Editing an antibody Fv against translation initiation factor 5A

The target is eukaryotic translation initiation factor 5A from Eurotiomycetes.

Target sequence: MADDEQVAIDIFTGKKLEDLSPSTHNMDVPNVRRQEYQLLDITDDGFLNLMKEDGTPKDDVKLPPGEVGEKIERLFRTEEKDVNVVVLTAMGEEVAMDAKEVAH

Starting Fv, numbered sequentially along each chain: VH: EVQLVESGAEVKKPGSSVKVSCKASGGTFSNLGLTWVRQAPGQGLEWVGGFRSYLGLTNYAQKFQGRVTITADESTSTAYMELTSLTSEDTAVYYCARLSLSKFGAFDPWGQGTLVTVSS VL: DIQLTQSPSSLSASVGDRVTITCQASQDVSSYRNWYQQKPGKAPNLLIYDISKLQTGVPSRFRGSGSGTDFTFTISSLQPEDIATYYCQQPRNYTATFGQGTRLEIK

In silico complex, binder last:
């Protein structure tokens, strides 16, 4: 309801980041999903071209502003690394929340 | 509990611009998603664009890219939609609406609408 | 781009009739469907969200269902105050798409 909406907003803004990490096993925030996708490209209008596990494209997640977006661009474009993007989904909203360099 | 009140009707000439406002009350503005939908006379609903305050993201329908700018003023809890290079085809009622995450992206509530008339 | 096609585009029915409106997406992107009622001269009003959930205060004669690309909105027994245009909507991340609308009139 309204409480779930505020919790989802707090997840996306990072206010509940520490709370979610230790409590994801207990899932006190229903309908939150976390998935990682390989980054294939960043489009000129700021969308992330991601690859799903089955090899098909996912193109509907936008490059976030701020530190996360800067990290994604730095790792992918400046450092030319293989990058996985961490996407959280809550209440039908999908947000890129982190980027990780893929280890060889 | 969220209420949206829009600015008054406007009459504009072709080639000019219009900036309509949407004042929100009854919620925390920094947590709102607000969006704009227009409706030309006798026509259906057309999504223009919107923003998610909590994500710092603004997105526009491709049809309006380059002509529309949506901004917000947290100190007055007011969002603005500016549409430039107006033609008669832009004559419409412009609604603001709240995107409700708890209702899976449904728009609730809606403002009362702002009639924009573009005529020479 | 996802397109939503509503059927029919207009419809006349008698009080007490069952009314059915369909909304078909061009692609199965498996997502939410919301339905709005717009009475003449008024802003749209949310009726149904997440396919089948009734907005608070909406009479139980309104129902929604569906999956995949095909979604249905039903009024089980049409009332005179149901004269309106009805819109389906698919929100998706940072965008939204509306069907073209269905005008409903009472005979």
């Amino acid at each position: 309801m309204a409480d779930d909406e505020q919790v989802a907003i707090d997840i996306f803004t990072g206010k509940k980041l520490e709370d979610l990490s230790p409590s994801t096993h207990n899932m006190d925030v229903p309908n939150v999903r976390r998935q990682e996708y390989q980054l294939l490209d960043i489009t000129d209008d700021g969308f992330l071209n991601l690859m799903k596990e089955d090899g098909t494209p996912k193109d509907d997640v936008k490059l976030p502003p701020g530190e996360v977006g800067e990290k994604i661009e730095r790792l992918f474009r400046t450092e030319e690394k293989d990058v996985n993007v961490v996407v959280l989904t809550a209440m039908g909203e999908e947000v890129a929340m982190d980027a990780k360099e893929v280890a060889h | 509990e969220v209420q949206l009140v829009e600015s008054g009707a406007e009459v504009k000439k072709p080639g000019s611009s219009v900036k309509v406002s949407c004042k929100a009350s009854g919620g925390t503005f920094s947590n709102l998603g607000l969006t704009w939908v227009r409706q030309a006379p006798g026509q259906g609903l057309e999504w223009v664009g919107g923003f998610r305050s909590y994500l710092g993201l603004t997105n526009y329908a491709q049809k309006f890219q380059g002509r529309v700018t949506i901004t917000a003023d947290e100190s007055t809890s007011t969002a603005y939609m500016e549409l430039t290079s107006l033609t008669s085809e832009d004559t419409a009622v412009y609604y603001c609406a709240r995107l409700s995450l708890s209702k899976f992206g449904a728009f609730d509530p809606w403002g009362q609408g702002t009639l924009v008339t573009v005529s020479s | 781009d996802i397109q939503l096609t509503q059927s029919p585009s207009s419809l006349s029915a008698s009080v007490g009739d069952r009314v059915t409106i369909t909304c078909q997406a061009s692609q199965d992107v498996s997502s939410y469907r919301n339905w709005y009622q717009q009475k003449p001269g008024k802003a749209p009003n949310l009726l149904i969200y997440d396919i089948s959930k009734l907005q608070t205060g909406v009479p139980s004669r309104f129902r929604g269902s569906g999956s995949g690309t095909d979604f249905t909105f039903t009024i089980s027994s049409l009332q005179p105050e149901d004269i309106a245009t009805y819109y389906c909507q698919q929100p998706r991340n940072y965008t939204a798409t509306f069907g073209q609308g269905t005008r409903l009139e009472i005979k």

Nothing here is measured: the structures are computed, and each verdict on binding comes from scoring a predicted interface.

(1) Heavy p.Leu57Pro + heavy p.Leu101Asp + light p.Asn93Tyr is computed to be unfavorable. In the starting design, heavy Leu101 lies against target Glu5, Ile9, Met91 and Glu93, heavy Leu57 meets target Pro65, and light Asn93 hydrogen-bonds to target Asp60 and Glu94. The mutant cannot be placed reliably, but a carboxylate at heavy 101 plausibly suits neither its nonpolar nor its acidic neighbors. The starting design remains the running best.

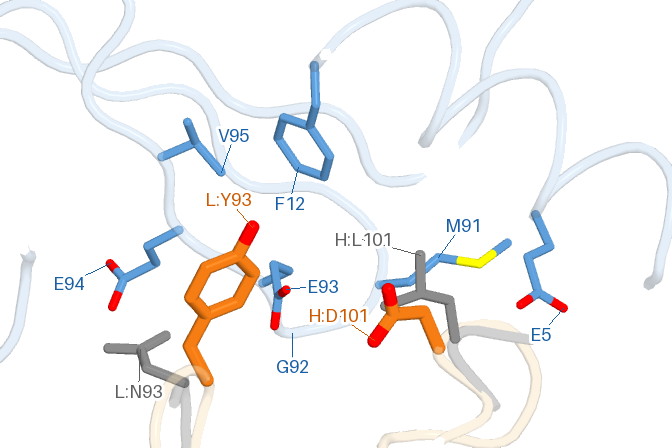
Light p.Asn93Tyr and heavy p.Leu101Asp are overlaid on the earlier pose near target Glu5, Met91 and Glu94, with old side chains gray, new ones orange and target residues blue. Each close-up shows one of several predicted models, with close polar atoms joined by dashes; only those that persist from model to model count as bonds in the text.

(2) With heavy p.Phe104Ile + p.Gly105Lys, computed binding goes up. Heavy Ile104 keeps the contact that phenylalanine makes with target Met91. Where glycine has no lasting partner, heavy Lys105 rests on target Gly92 and hydrogen-bonds to its backbone. That added reach may outweigh the loss of light Arg92's salt bridge to target Asp60 and light Asn93's bond to the target Glu94 backbone. Both edits are carried forward.

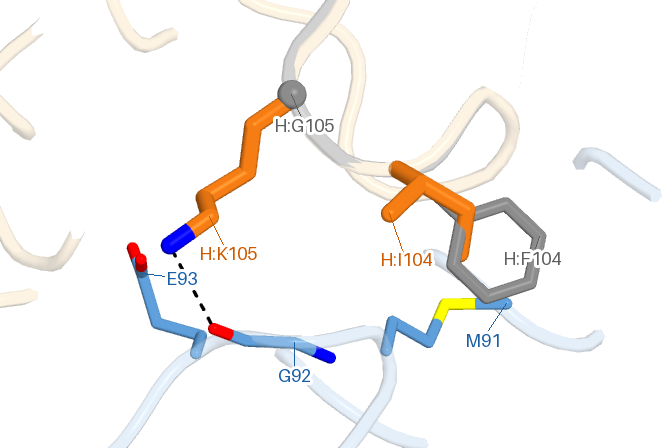
Heavy p.Gly105Lys and p.Phe104Ile appear beside target Met91, Gly92 and Glu93.

(3) Light p.Asn93Asp + p.Tyr94Phe is predicted to destabilize the complex. Light Asp93 gives up asparagine's hydrogen bonds and sets a negative charge beside target Asp60. Light Phe94 still touches target Lys62, but loses tyrosine's contact with target Val61 and, lacking a hydroxyl, its bond to the target Glu94 backbone. Repulsion and lost bonding could both contribute, and neither edit is kept.

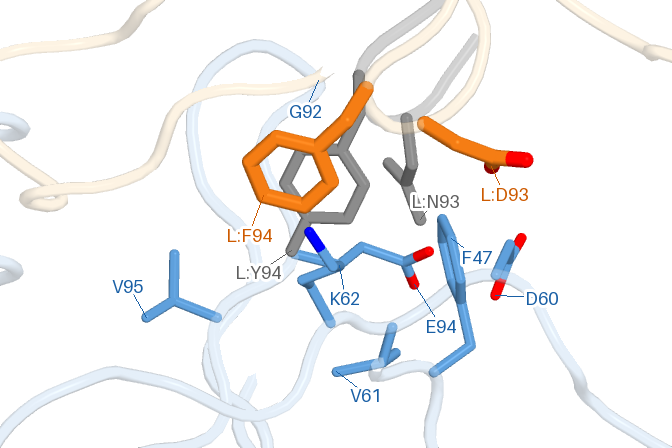
Light p.Asn93Asp and p.Tyr94Phe are shown with target Asp60, Val61, Lys62 and Glu94.

(4) Heavy p.Ser102Val + light p.Arg92Lys leaves computed binding about level. Serine's side-chain hydrogen bond to target Glu5 gives way to a bond from the valine backbone, with packing against target Asp4 and Glu5. Light Arg92 only grazes target Asp60, so the unengaged lysine probably forfeits little. Heavy Leu57 and light Asn93 also shed some contacts, and the running best is unchanged.

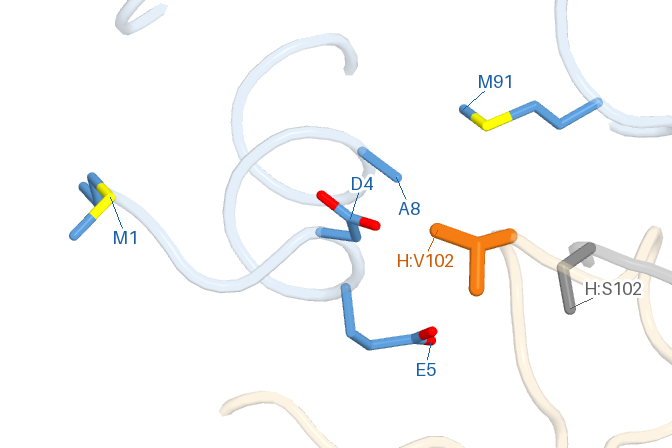
Heavy p.Ser102Val is drawn near target Met1, Asp4 and Glu5.

(5) The mutant heavy p.Leu101Lys + light p.Tyr94Phe is far less likely to bind, by the model, and is dropped. No dependable pose emerges. Lysine might seem a match for target Glu5 and Glu93, but heavy Leu101 also covers target Ile9 and Met91. Together with mutant 1, this suggests that the site disfavors either charge, although neither edit is tested alone and the light Tyr94 hydroxyl is missing here too.

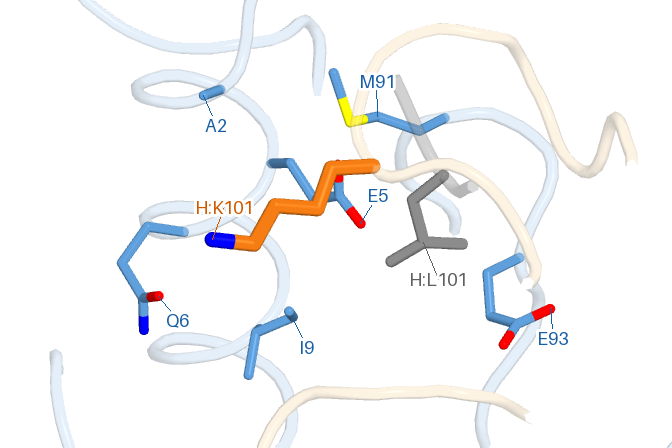
Heavy p.Leu101Lys is superimposed on the earlier pose among target Glu5, Ile9, Met91 and Glu93.

(6) Heavy p.Asn31Asp + heavy p.Gly33Ala + heavy p.Ser102Asp + light p.Asn93Arg is superior by the score. Light Arg93 exchanges asparagine's hydrogen bonds for salt bridges to target Asp45 and Asp59, a bond to the latter's backbone and packing on target Phe47. Light Arg92 also pairs with target Asp59. Heavy Asp31 preserves the contacts with target Gln6 and Ile9, heavy Ala33 has no steady partner, and heavy Asp102 faces target Glu5 with a like charge in place of a hydrogen bond. The new ion pairs are the likeliest explanation, though no edit is isolated, and all four are retained.

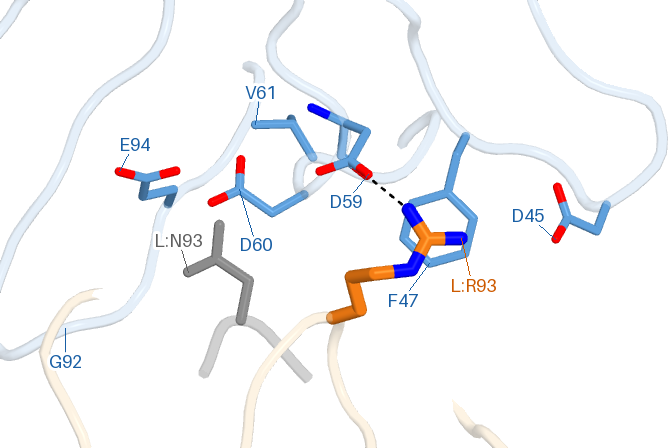
Light p.Asn93Arg is shown with target Asp45, Phe47, Asp59 and Asp60.

(7) Heavy p.Asp31Glu + p.Leu57Ile is computed to be roughly neutral. Heavy Glu31 still bonds to target Gln6 and touches target Ile9, though its longer side chain brings the charge near target Asp10. Heavy Ile57 holds target Lys62 but releases target Pro65, and light Tyr94 loses a bond to the target Lys62 backbone. These shifts appear tolerable, but the edits are not adopted.

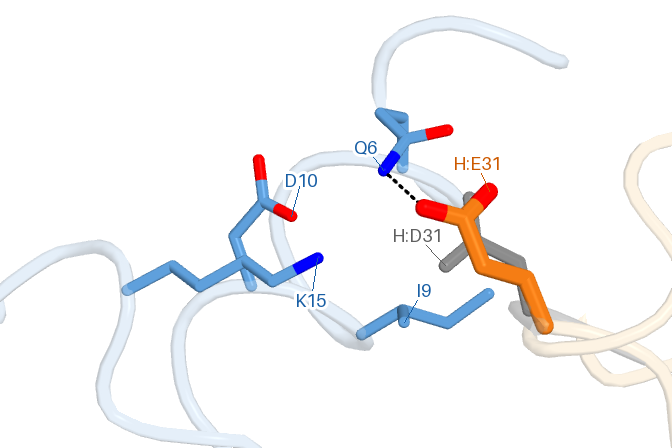
Heavy p.Asp31Glu appears alongside target Gln6, Ile9 and Asp10.

(8) With heavy p.Ser30Ala + p.Asp31Ser + p.Tyr54Asp + p.Leu55His, computed binding goes down steeply, and the pose becomes uncertain. In the running best, which stands, heavy Tyr54 covers target Ile9 and Phe12 and bonds to target Glu93, while heavy Leu55 meets target Phe12 and Val95. Aspartate and histidine probably make poor cover for this hydrophobic patch, and the aspartate may also repel target Glu93.

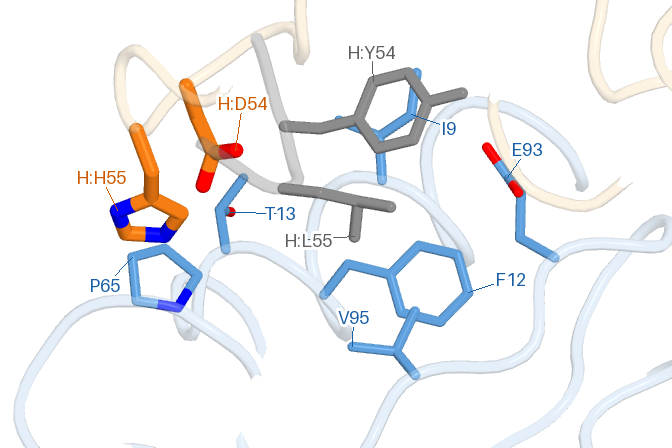
Heavy p.Leu55His and p.Tyr54Asp are laid over the earlier pose by target Ile9, Phe12, Glu93 and Val95.

(9) Heavy p.Asp31Asn + light p.Arg93Tyr is about equal by the score and is not taken up. Heavy Asn31 makes the same contacts as aspartate. Light Tyr93 loses arginine's salt bridges, yet lies against target Phe47, Asp59 and Asp60 and hydrogen-bonds to target Asp59. Elsewhere, heavy Asn59 loses its bond to target Lys62. A large side chain that packs and donates a hydrogen bond may therefore serve at light 93 without a charge.

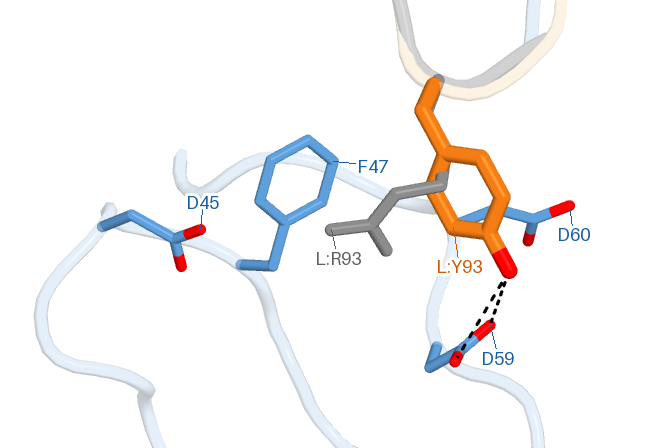
Light p.Arg93Tyr is drawn with target Asp45, Phe47, Asp59 and Asp60.

(10) Heavy p.Leu57Thr + heavy p.Thr58Lys + light p.Pro91Asp is predicted to stabilize the complex. Heavy Thr57 stays on target Pro65 but leaves target Lys62. That lysine, only brushed by heavy Thr58, now hydrogen-bonds to the backbone of heavy Lys58. Light 91 has no steady target contact in either form, and heavy Asp102 stops packing against target Glu5. The contacts do not clearly explain the gain. This mutant becomes the running best.

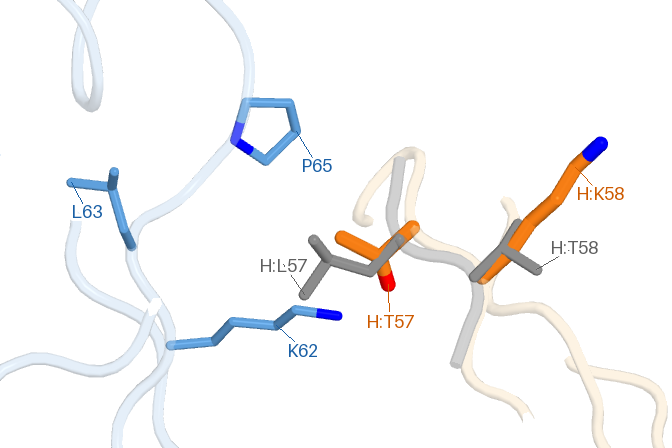
Heavy p.Leu57Thr and p.Thr58Lys are shown near target Lys62, Leu63 and Pro65.

(11) Heavy p.Tyr54Arg + p.Asn59Gln is computed to be highly unfavorable and is set aside. With no trustworthy pose, only the old contacts offer clues. Arginine could in principle pair with target Glu93, but probably cannot replace the tyrosine ring against target Ile9 and Phe12. Lengthening heavy Asn59 may also disturb its hydrogen bond to target Lys62.

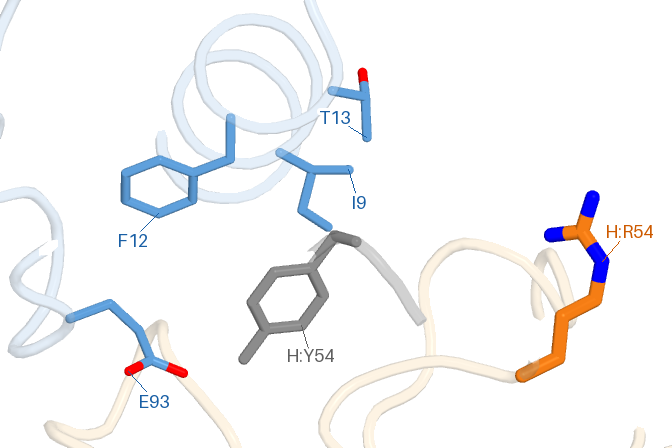
Heavy p.Tyr54Arg is overlaid on the earlier pose beside target Ile9, Phe12, Thr13 and Glu93.

(12) The mutant heavy p.Arg98Glu + p.Asp102Thr + p.Ile104Val + p.Lys105Phe is far inferior by the score. Reversing the charge at heavy 98 turns a salt bridge with target Glu5 into a meeting of like charges, and heavy Leu101 loses its backbone bond to that glutamate. Heavy Thr102 makes only glancing contacts, the shorter heavy Val104 slips off target Met91, and heavy Phe105 keeps lysine's packing but cannot bond to the target Gly92 backbone. The damage seems spread along CDR-H3, and none of the edits is kept.

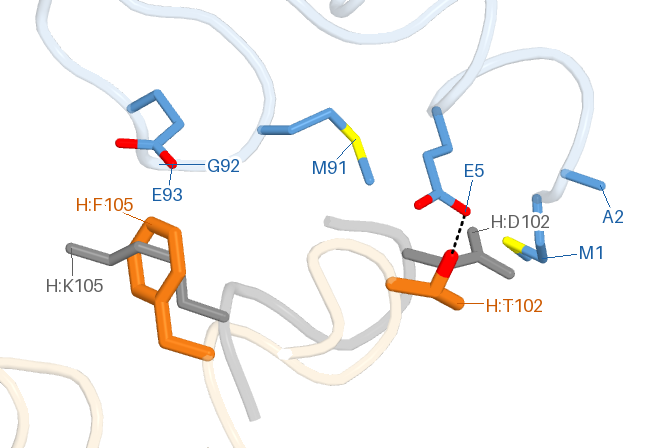
Heavy p.Lys105Phe and p.Asp102Thr appear with target Glu5, Met91, Gly92 and Glu93.

(13) For heavy p.Gly56Ser + heavy p.Lys58Arg + light p.Arg92Ile + light p.Tyr94Phe, computed binding goes down sharply. Heavy 56 skims target Pro65 either way, but heavy Arg58 loses the backbone bond to target Lys62. Light Ile92 cannot keep the salt bridge to target Asp59. Light Phe94 remains against target Phe47 and Lys62 while losing the bonds to the backbone of target Lys62 and Glu94. The combined loss of polar anchors is the probable cause, and the running best holds.

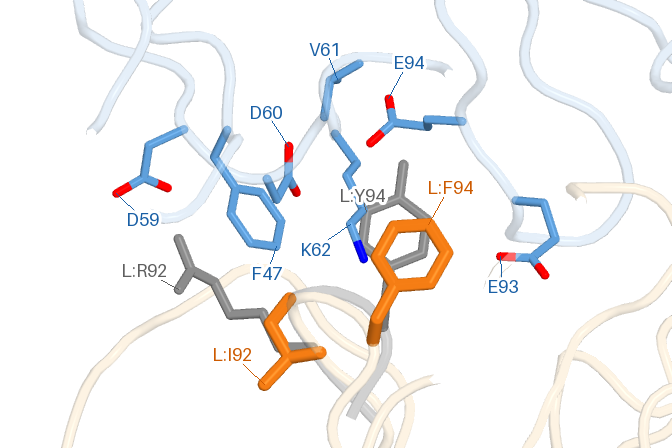
Light p.Tyr94Phe and p.Arg92Ile are drawn among target Phe47, Asp59, Lys62 and Glu94.

(14) Heavy p.Tyr54Arg + light p.Arg92Tyr is predicted to destabilize the complex severely and is discarded. The model finds no convincing arrangement. The edits remove the ring that covers target Ile9 and Phe12 and the charge that pairs with target Asp59. Since mutant 11 shares the heavy-chain edit and fares similarly, suspicion falls mainly on the loss of heavy Tyr54.

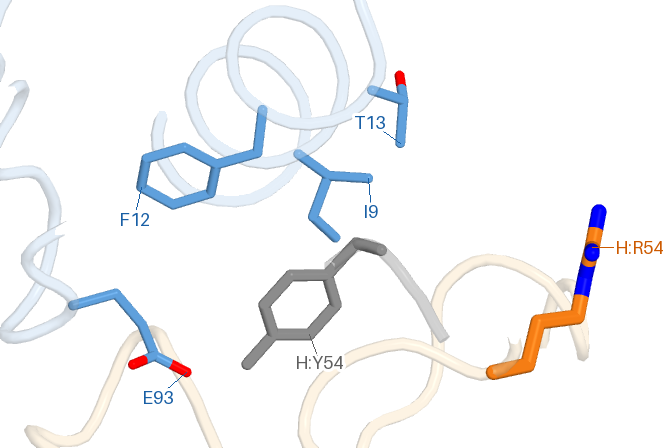
Heavy p.Tyr54Arg is superimposed on the earlier pose with target Ile9, Phe12, Thr13 and Glu93.

(15) With heavy p.Asn59Asp + light p.Thr95Leu, the Fv is more likely to bind, by the model. At heavy 59, a hydrogen bond to target Lys62 becomes a salt bridge with almost no change in side-chain size. Neither residue at light 95 steadily engages the target. Heavy Asp102 regains its packing on target Glu5, while light Tyr94 leaves target Val61. The ion pair is a plausible source of the gain, though light Leu95 could act indirectly. Both edits join the running best.

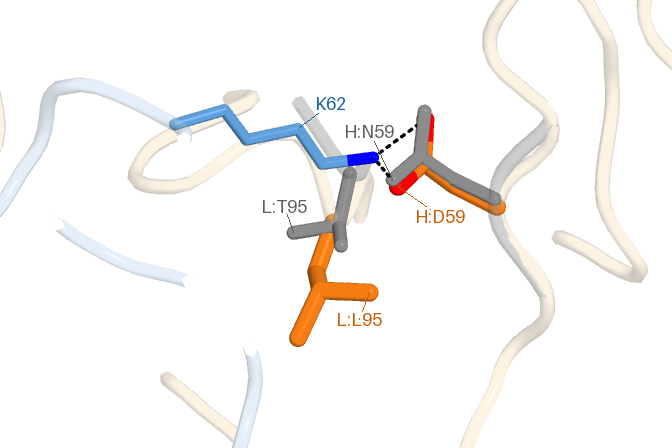
Heavy p.Asn59Asp and light p.Thr95Leu are shown with target Lys62.

(16) Light p.Arg92Asn + p.Arg93Val + p.Tyr94Asn is computed to be strongly unfavorable, and no reliable pose remains. CDR-L3 loses the arginines that pair with target Asp45 and Asp59, along with the tyrosine that lies on target Phe47 and Lys62 and bonds to the target Glu94 backbone. The short, neutral replacements presumably lack both the reach and the charge for this acidic surface, and they are not kept.

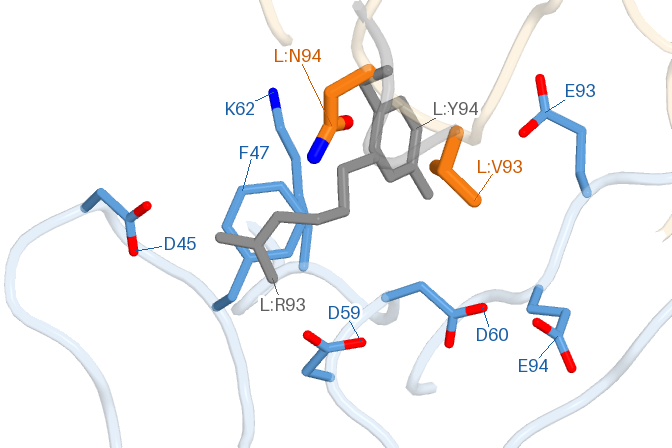
Light p.Arg93Val and p.Tyr94Asn are laid over the earlier pose near target Asp45, Phe47, Asp59 and Glu94.

The best design overall is mutant 15, which is far superior to the start by the score, with a moderately confident predicted interface. It carries heavy p.Asn31Asp + p.Gly33Ala + p.Leu57Thr + p.Thr58Lys + p.Asn59Asp + p.Ser102Asp + p.Phe104Ile + p.Gly105Lys and light p.Pro91Asp + p.Asn93Arg + p.Thr95Leu.

Final Fv: VH: EVQLVESGAEVKKPGSSVKVSCKASGGTFSDLALTWVRQAPGQGLEWVGGFRSYLGTKDYAQKFQGRVTITADESTSTAYMELTSLTSEDTAVYYCARLSLDKIKAFDPWGQGTLVTVSS VL: DIQLTQSPSSLSASVGDRVTITCQASQDVSSYRNWYQQKPGKAPNLLIYDISKLQTGVPSRFRGSGSGTDFTFTISSLQPEDIATYYCQQDRRYLATFGQGTRLEIK

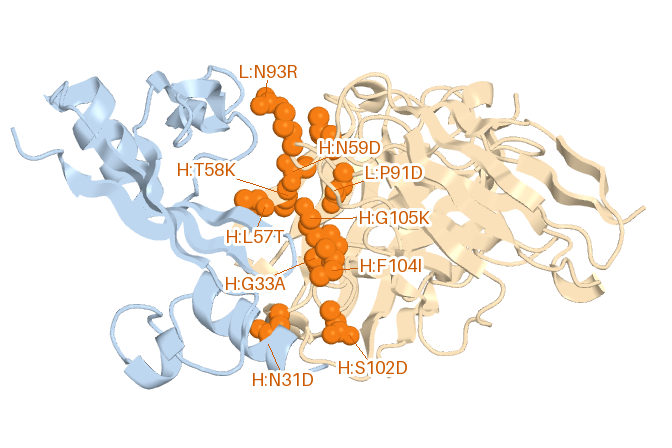
The whole final complex is shown with the target pale blue, the binder pale orange and side chains that differ from the start as orange spheres.

Against this target, the predictions favor nonpolar cover for target Ile9, Phe12, Met91 and Val95, supplied by an aromatic ring at heavy Tyr54 and aliphatic side chains at heavy Leu55, Leu101 and Ile104. Around this core they favor locally matched charges: heavy Arg52 and Arg98 for target Glu93 and Glu5, light Arg92 and Arg93 for the patch around target Asp45 and Asp59, and heavy Asp59 for target Lys62. They also favor donors that reach exposed backbone, as heavy Lys105 does at target Gly92 and light Tyr94 at target Glu94.

Heavy 31, 57 and 102 appear more forgiving, and tyrosine may stand in at light 93. The predictions argue against a charge at heavy 54 or 101, an acid at heavy 98 or light 93, removing the hydroxyl of light Tyr94, and stripping CDR-L3 of its long side chains. Because every mutant combines edits, each preference for a single position remains an inference.